The target is a bacterial putative zinc ribbon domain-containing protein.

Target sequence: MEKTYKNCQSCGMPLNKDKNGGGTNADGTKSRMFCSKCFENGNFTLPDITVDEMKELVKGKLKEFGFPGFLAGFFTKGIPKLERWKNN

Starting nanobody (VHH), numbered sequentially along the chain: QVQLVESGGGLVQAGGSLRLSCAASGFTVDDVIMNWFRRAPGKEREFVAAINAGSTRTFYTDSVQGRFTISRDHAKNTVSLQMNSLRPEDTAVYYCAALDYDDGEIVLYWGQGTRVTVSA

Structure prediction before any mutation:
């Protein structure tokens, strides 16, 4: 049985909150690892983005909401541990 | 449909205590990061406290650290803010907020707010 993830292994978004039911694999089936904003037709939508750039994108949105920088950092510190960023 | 309803605000003397409550519907409070923000007269809304999704890890702005405690009650699907040793500077409208995702976007859902007035 394939491993089940609760969060997008690219950006950290909870997969059960993706109205599209996940990203799409090359064969058109839904991904069980990546959200629809990150993964389309078997490819990352931002294939060249670094893990640091992904962290900054998420932190920026949190700071726009009014979260202090230390908390935005804490909420995003787990992004490098996601599966997308482990295999280079 | 996401809905957040705050209660428990009121008038209290400095040094006193209040307990704010936030009833949530449309989601489970354990599944998202729950937050309290506040807006003092003439100021912008500021972060007060958060409790992390799926854990008991909590965070506070410096000015309330040690005086305020955020908690959640899974059975009632509520989040609370216990406010002790209140100061006049804590006077504000307090908002419950849920950090969630909608259609792949990070969103922050807000309650209507409850007013807290701390008299000298």
């Amino acid at each position: 049985m394939e491993k089940t993830y609760k969060n997008c292994q690219s950006c950290g978004m909870p997969l059960n909150k993706d109205k599209n039911g996940g990203g799409t694999n090359a064969d058109g089936t839904k991904s069980r690892m990546f959200c629809s904003k990150c993964f389309e037709n078997g490819n990352f939508t931002l294939p060249d983005i670094t893990v640091d750039e992904m962290k900054e994108l998420v932190k920026g949105k949190l700071k726009e909401f009014g979260f202090p920088g230390f908390l935005a950092g804490f909420f995003t510190k787990g992004i490098p541990k996601l599966e997308r960023w482990k295999n280079n | 449909q996401v809905q957040l309803v705050e209660s428990g605000g009121g008038l209290v003397q400095a040094g006193g205590s209040l307990r704010l409550s936030c009833a949530a519907s449309g989601f489970t409070v354990d599944d998202v990061i729950m937050n309290w923000f506040r807006r003092a007269p003439g100021k912008e809304r500021e972060f007060v406290a958060a409790i992390n999704a799926g854990s008991t890890r909590t965070f506070y702005t410096d000015s309330v650290q040690g005086r305020f405690t955020i908690s959640r009650d899974h059975a009632k699907n509520t989040v609370s803010l216990q406010m002790n040793s209140l100061r006049p500077e804590d006077t504000a409208v307090y908002y419950c907020a849920a950090l969630d995702y909608d259609d792949g976007e990070i969103v922050l859902y807000w309650g209507q707010g409850t007013r807290v007035t701390v008299s000298a």

Nothing here is measured in a lab: the structures are predicted, and each effect is called from a model's assessment of the interface.

## Trial 1: G104V

Predicted consequence of G104V: greatly strengthened binding. In the binder's CDR3, Gly104 only grazes target Met13, Lys17 and Lys37, whereas valine rests against target Met13, Asp18 and Lys37. Binder Asp103 also gains a hydrogen bond to the backbone of target Lys19, though it now lies near the like-charged target Asp18. Valine probably fills a gap and steadies the loop. This variant becomes the template, the design on which further mutations are made.

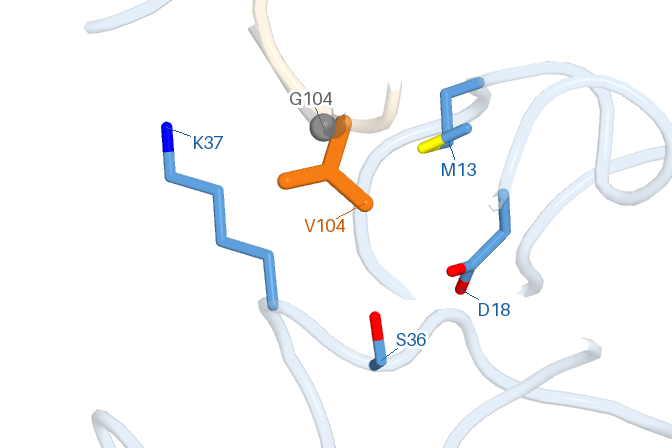
G104V, with the old side chain in gray, the new one in orange, and target Met13, Asp18, Ser36 and Lys37 in blue. Dashes in these pictures mark polar contacts in a single prediction; a bond that most other predictions lack is treated as absent in the text.

## Trial 2: D103I

The binder bearing D103I falls far short of the template in the prediction. Asp103 lies against target Lys19 and hydrogen-bonds to its backbone; with isoleucine, the binder cannot be placed reliably. Losing that polar contact may cost more than is gained by easing repulsion from target Asp18.

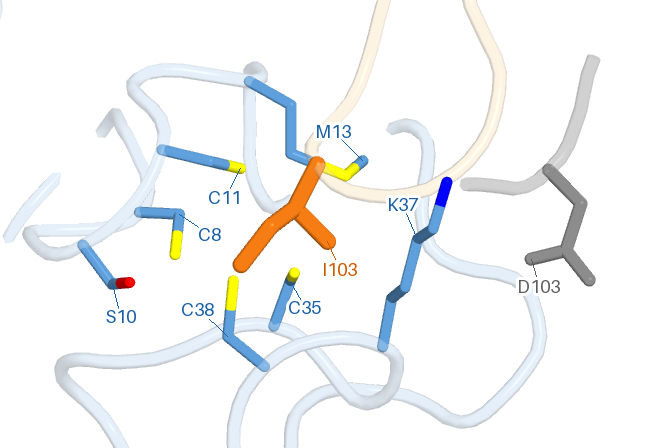
D103I laid onto the template's pose, with target Cys8, Ser10, Cys11, Met13, Cys35, Lys37 and Cys38.

## Trial 3: Y101H

It seems that Y101H, placed in the template, is highly unfavorable to predicted binding. Tyr101 in CDR3 covers target Met13, Pro14 and Lys17, and the histidine variant yields no dependable complex. A smaller, more polar ring presumably covers this patch less well.

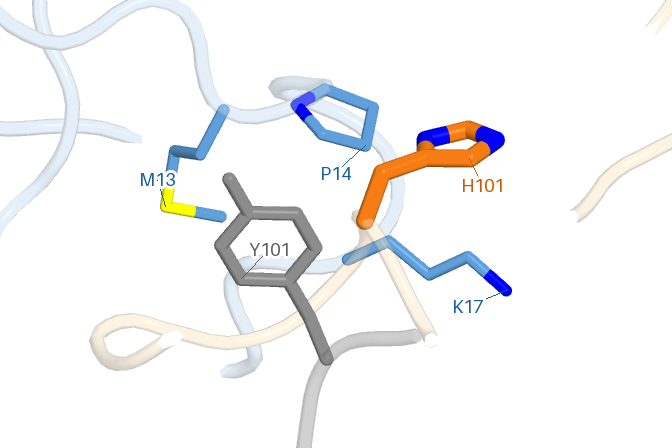
Y101H laid onto the template's pose, with target Met13, Pro14 and Lys17.

## Trial 4: V104Q

The V104Q form of the binder is predicted to grip the target much less tightly. Glutamine keeps contact with target Lys37 and hydrogen-bonds to Ser36, but gives up the packing against Met13 and Asp18. Binder Asp103 moves away from target Asp18 and loses its hydrogen bond to target Lys19, while binder Phe59 gains contact with target Phe75. The new contacts apparently do not repay the losses.

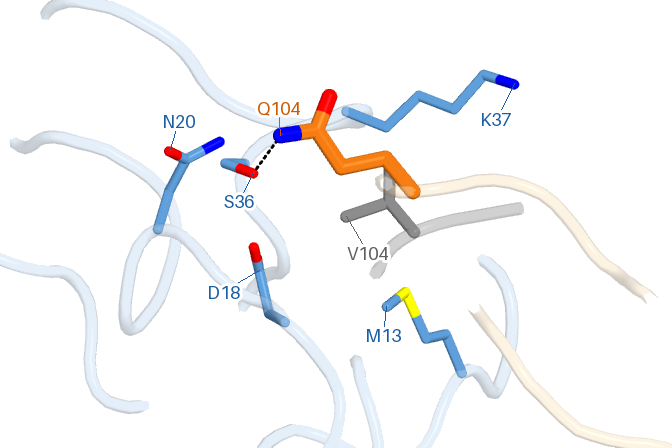
V104Q with target Met13, Asp18, Asn20, Ser36 and Lys37.

## Trial 5: V107Y

The expected effect of V107Y is that binding gets much weaker. Val107 in CDR3 only brushes target Phe65, and the tyrosine variant has no trustworthy placement. So marginal a contact does not explain the loss, though the bulky ring might disturb the loop.

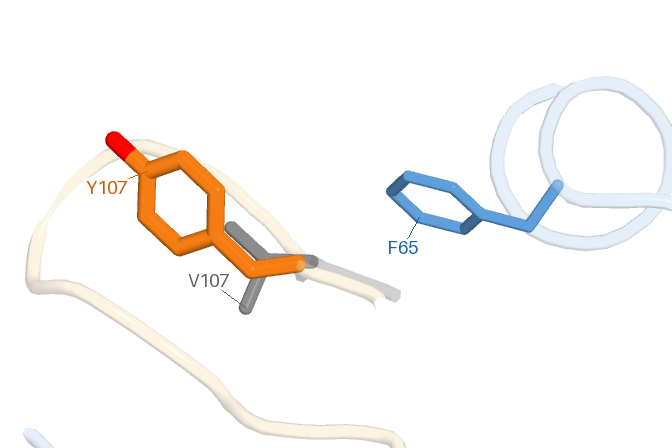
V107Y with target Phe65.

## Trial 6: V104N

Computed consequence of V104N: greatly weakened binding. Like glutamine, asparagine hydrogen-bonds to target Ser36 and touches Lys37 while losing the packing against Met13 and Asp18. Binder Asp103 again loses its hydrogen bond to target Lys19. Two amides of different length behave alike, suggesting that this position needs nonpolar packing.

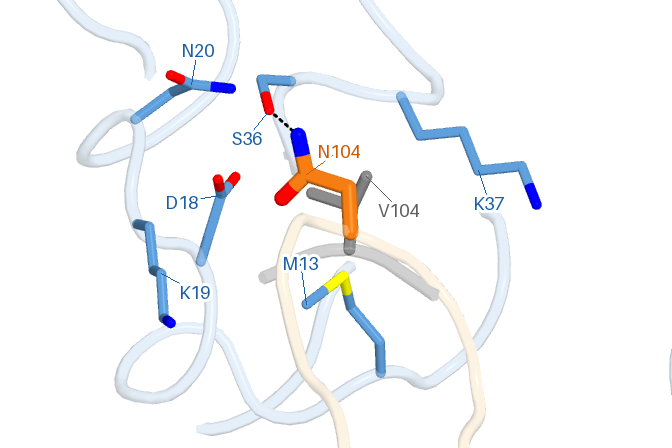
V104N with target Met13, Asp18, Lys19, Asn20, Ser36 and Lys37.

## Trial 7: L99I

The binder bearing L99I is predicted to underperform the template by a wide margin. Leu99 in CDR3 sits among target Leu62, Phe65, Phe67 and Phe75; with isoleucine, the binding mode is uncertain. The two side chains match in size and are both hydrophobic, so branching closer to the backbone probably spoils the fit.

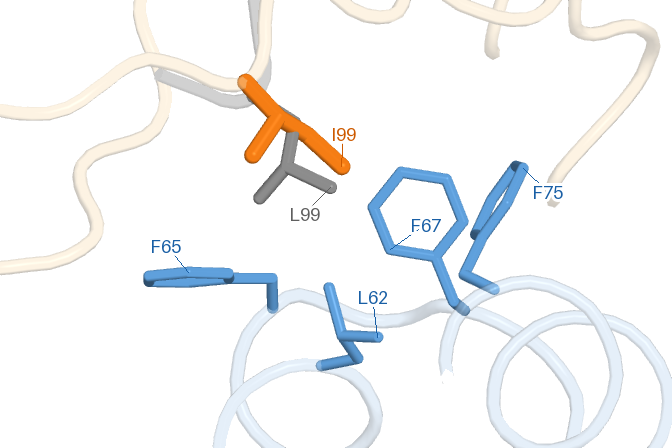
L99I with target Leu62, Phe65, Phe67 and Phe75.

## Trial 8: D103E

In the template, D103E appears strongly unfavorable to modelled binding. Aspartate hydrogen-bonds to the backbone of target Lys19, while glutamate gives no reliable complex despite carrying the same charge. Together with D103I, this suggests that both short reach and polarity matter here.

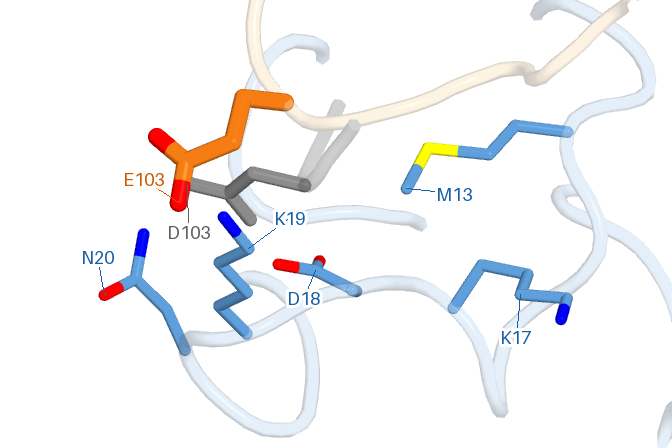
D103E with target Met13, Lys17, Asp18, Lys19 and Asn20.

## Trial 9: I106L

The I106L form grips the target more tightly in the prediction. In the template's CDR3, Ile106 leans on target Phe65 alone, whereas leucine reaches Lys61, Leu62 and Phe65 along the target helix. Moving the branch outward seems to fit this surface better. I106L joins the template.

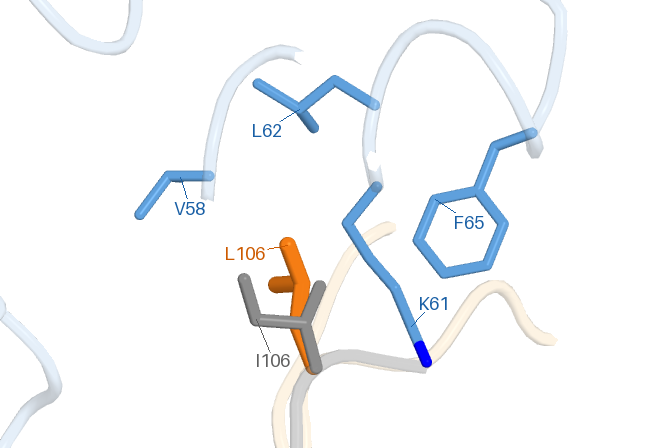
I106L with target Val58, Lys61, Leu62 and Phe65.

## Trial 10: L108P

The predicted effect of L108P is much weaker binding. Leu108 in CDR3 lies against target Phe65 and Phe67, and the proline variant cannot be positioned with confidence. Proline has less reach, restricts the backbone and lacks an amide hydrogen, any of which could upset this end of the loop.

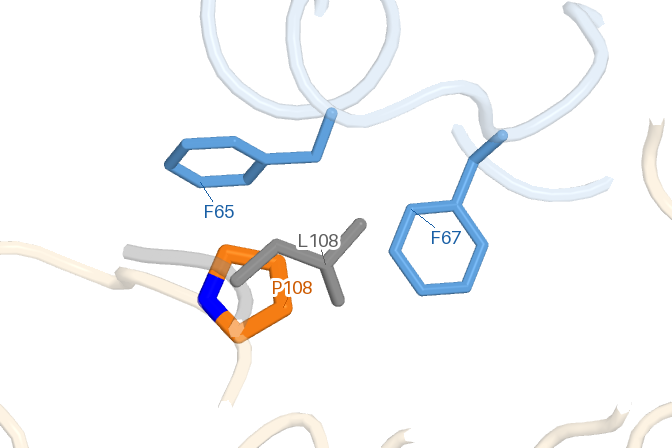
L108P with target Phe65 and Phe67.

## Trial 11: V107L

Modelled consequence of V107L: sharply weakened binding. Valine and leucine both just skim target Phe65, so the contacts offer no explanation. Given the tyrosine result, the loop's shape may depend on a small, β-branched residue here.

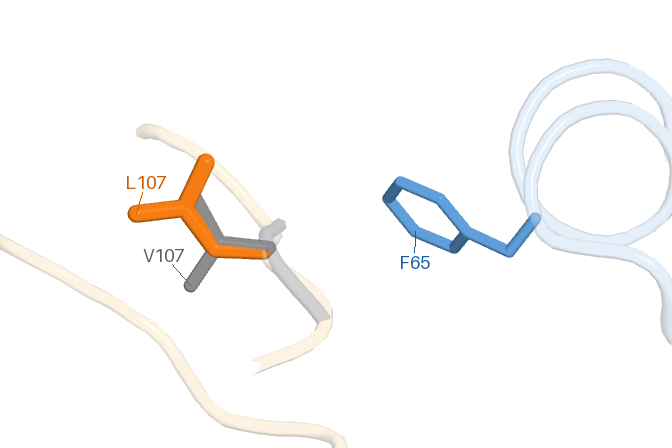
V107L with target Phe65.

## Trial 12: E105V

The binder bearing E105V is computed to perform far worse than the template. Glu105 in CDR3 forms a salt bridge with target Lys37, while valine finds no lasting partner. Binder Val104 also loses contact with target Asp18, and binder Leu106 with target Lys61. The salt bridge may therefore help hold its neighbors in place.

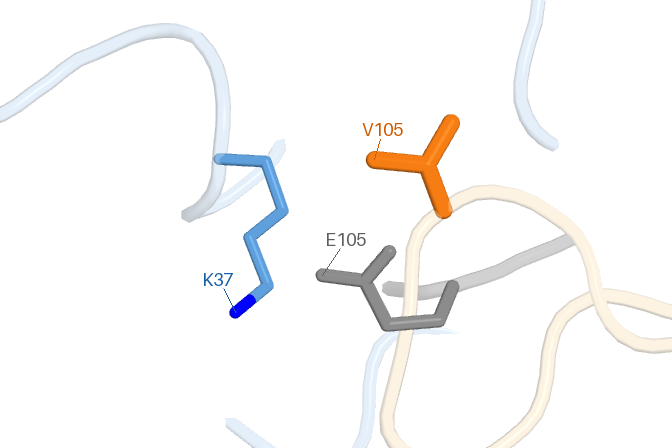
E105V with target Lys37.

## Trial 13: N35M/L99I/Y101Q

It seems that N35M/L99I/Y101Q, added to the template, is very unfavorable to predicted binding. Beforehand, Asn35 in CDR1 touches target Phe67, binder Leu99 meets target Leu62, Phe65 and Phe67, and binder Tyr101 covers target Met13, Pro14 and Lys17. The variant has no dependable pose. L99I was damaging alone and could suffice to explain this; the separate effects of the other two mutations are unknown.

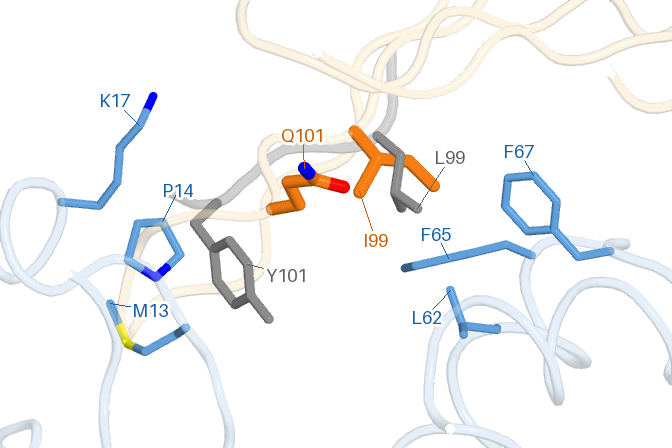
L99I/Y101Q laid onto the template's pose, with target Met13, Pro14, Lys17, Leu62, Phe65 and Phe67.

## Trial 14: L106W

The L106W form is expected to hold the target far less tightly. Leucine fits against target Lys61, Leu62 and Phe65, but tryptophan leaves the binder's placement unresolved. Its double ring is probably too large for the space beside the helix.

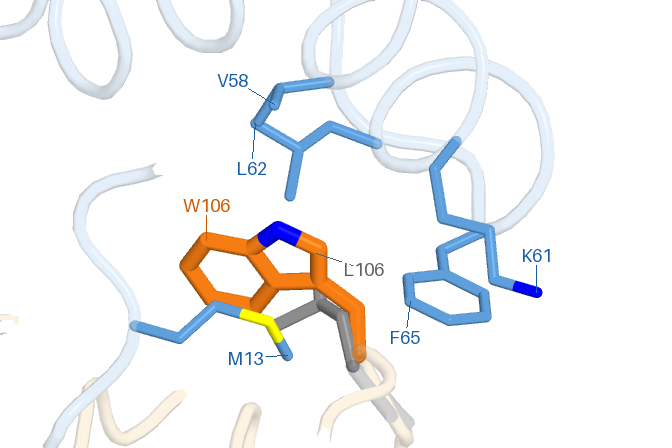
L106W with target Met13, Val58, Lys61, Leu62 and Phe65.

## Trial 15: L106V

The computed effect of L106V is that binding gets much weaker. No reliable arrangement replaces leucine's contacts with target Lys61, Leu62 and Phe65. Valine is probably too short, which, with the isoleucine and tryptophan results, points to a narrow preference in size and shape.

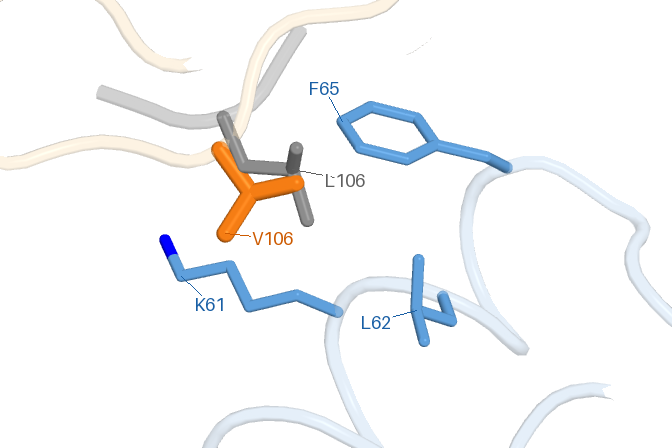
L106V with target Lys61, Leu62 and Phe65.

## Trial 16: A50V

Predicted consequence of A50V: binding preserved at about the same level. Ala50 in CDR2 hardly reaches target Leu71, while valine packs against it, and binder Phe59 gains contact with target Phe70. The added contacts bring no clear benefit, and the template keeps alanine.

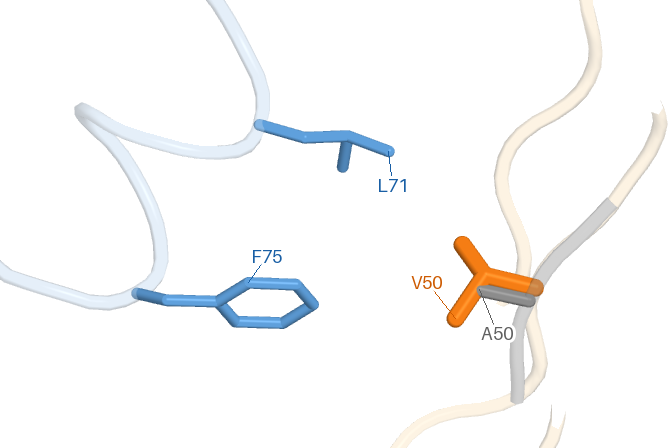
A50V with target Leu71 and Phe75.

## Trial 17: I33P/N52Q/L108M

The binder bearing I33P/N52Q/L108M is predicted to outperform the template. Pro33 in CDR1 keeps isoleucine's contact with target Phe75, and Met108 in CDR3 keeps leucine's contacts with target Phe65 and Phe67. In CDR2, Asn52 only grazes target Phe74 and Phe75, whereas the longer Gln52 settles against Phe74. Binder Phe59 also gains contact with target Phe70, and binder Leu99 with target Phe75. The aromatic surface seems better covered, but no single mutation can take the credit. All three enter the template.

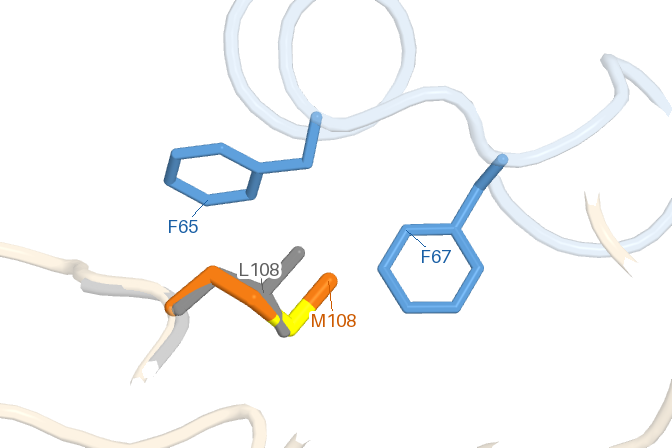
L108M with target Phe65 and Phe67.

## Trial 18: F59V

Placed in the template, F59V appears highly unfavorable to predicted binding. Phe59 in CDR2 spans target Phe70, Leu71 and Phe74, and valine retains only the latter two. Binder Arg57 also comes close to the like-charged target Lys77. Reduced aromatic packing and added repulsion may both contribute, and Phe59 stays.

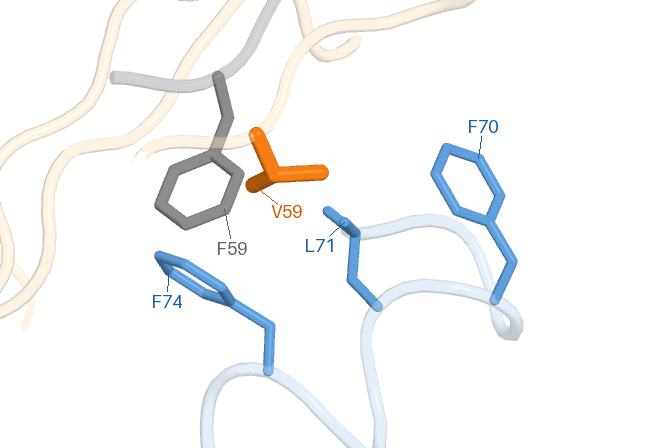
F59V with target Phe70, Leu71 and Phe74.

## Final design and target preferences

The best design is that of trial 17. It carries I33P/N52Q/G104V/I106L/L108M, has a confidently modelled interface, and is predicted to bind far better than the start.

Final sequence: QVQLVESGGGLVQAGGSLRLSCAASGFTVDDVPMNWFRRAPGKEREFVAAIQAGSTRTFYTDSVQGRFTISRDHAKNTVSLQMNSLRPEDTAVYYCAALDYDDVELVMYWGQGTRVTVSA

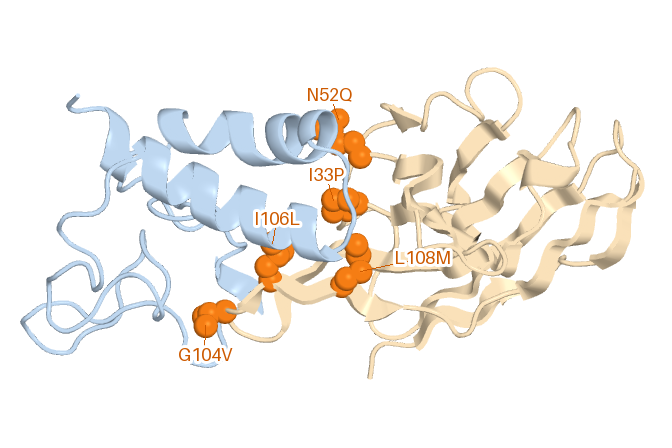
The whole final complex, with the target in pale blue, the binder in pale orange, and side chains that differ from the start as orange spheres.

The predictions favor a binder that covers the target's hydrophobic surface, from Leu62 to Phe75, with closely fitting side chains. On the binder, that means leucine at 99 and 106, phenylalanine at 59, and a flexible nonpolar residue such as methionine or leucine at 108. Pro33, Gln52 and Met108 are favored as a set. Framework Phe37 and Phe47 also contact this surface, though their importance is untested.

Against the target's loops, the predictions favor mixed chemistry in CDR3. Binder Tyr101 and the compact, nonpolar Val104 pack around target Met13, and the short binder Asp103 hydrogen-bonds to the backbone of target Lys19. Binder Asp100, Asp102 and Glu105 pair with target Lys17, Lys19 and Lys37 respectively, with only the last of these salt bridges tested by mutation.

In the binder, the predictions argue against amides at 104, β-branching at 99 or 106, excess bulk at 106 or 107, proline at 108, smaller side chains at 59 or 101, and replacement of Asp103 or Glu105. Even conservative swaps can be costly in the model, so side-chain length and branching deserve as much attention as charge and hydrophobicity.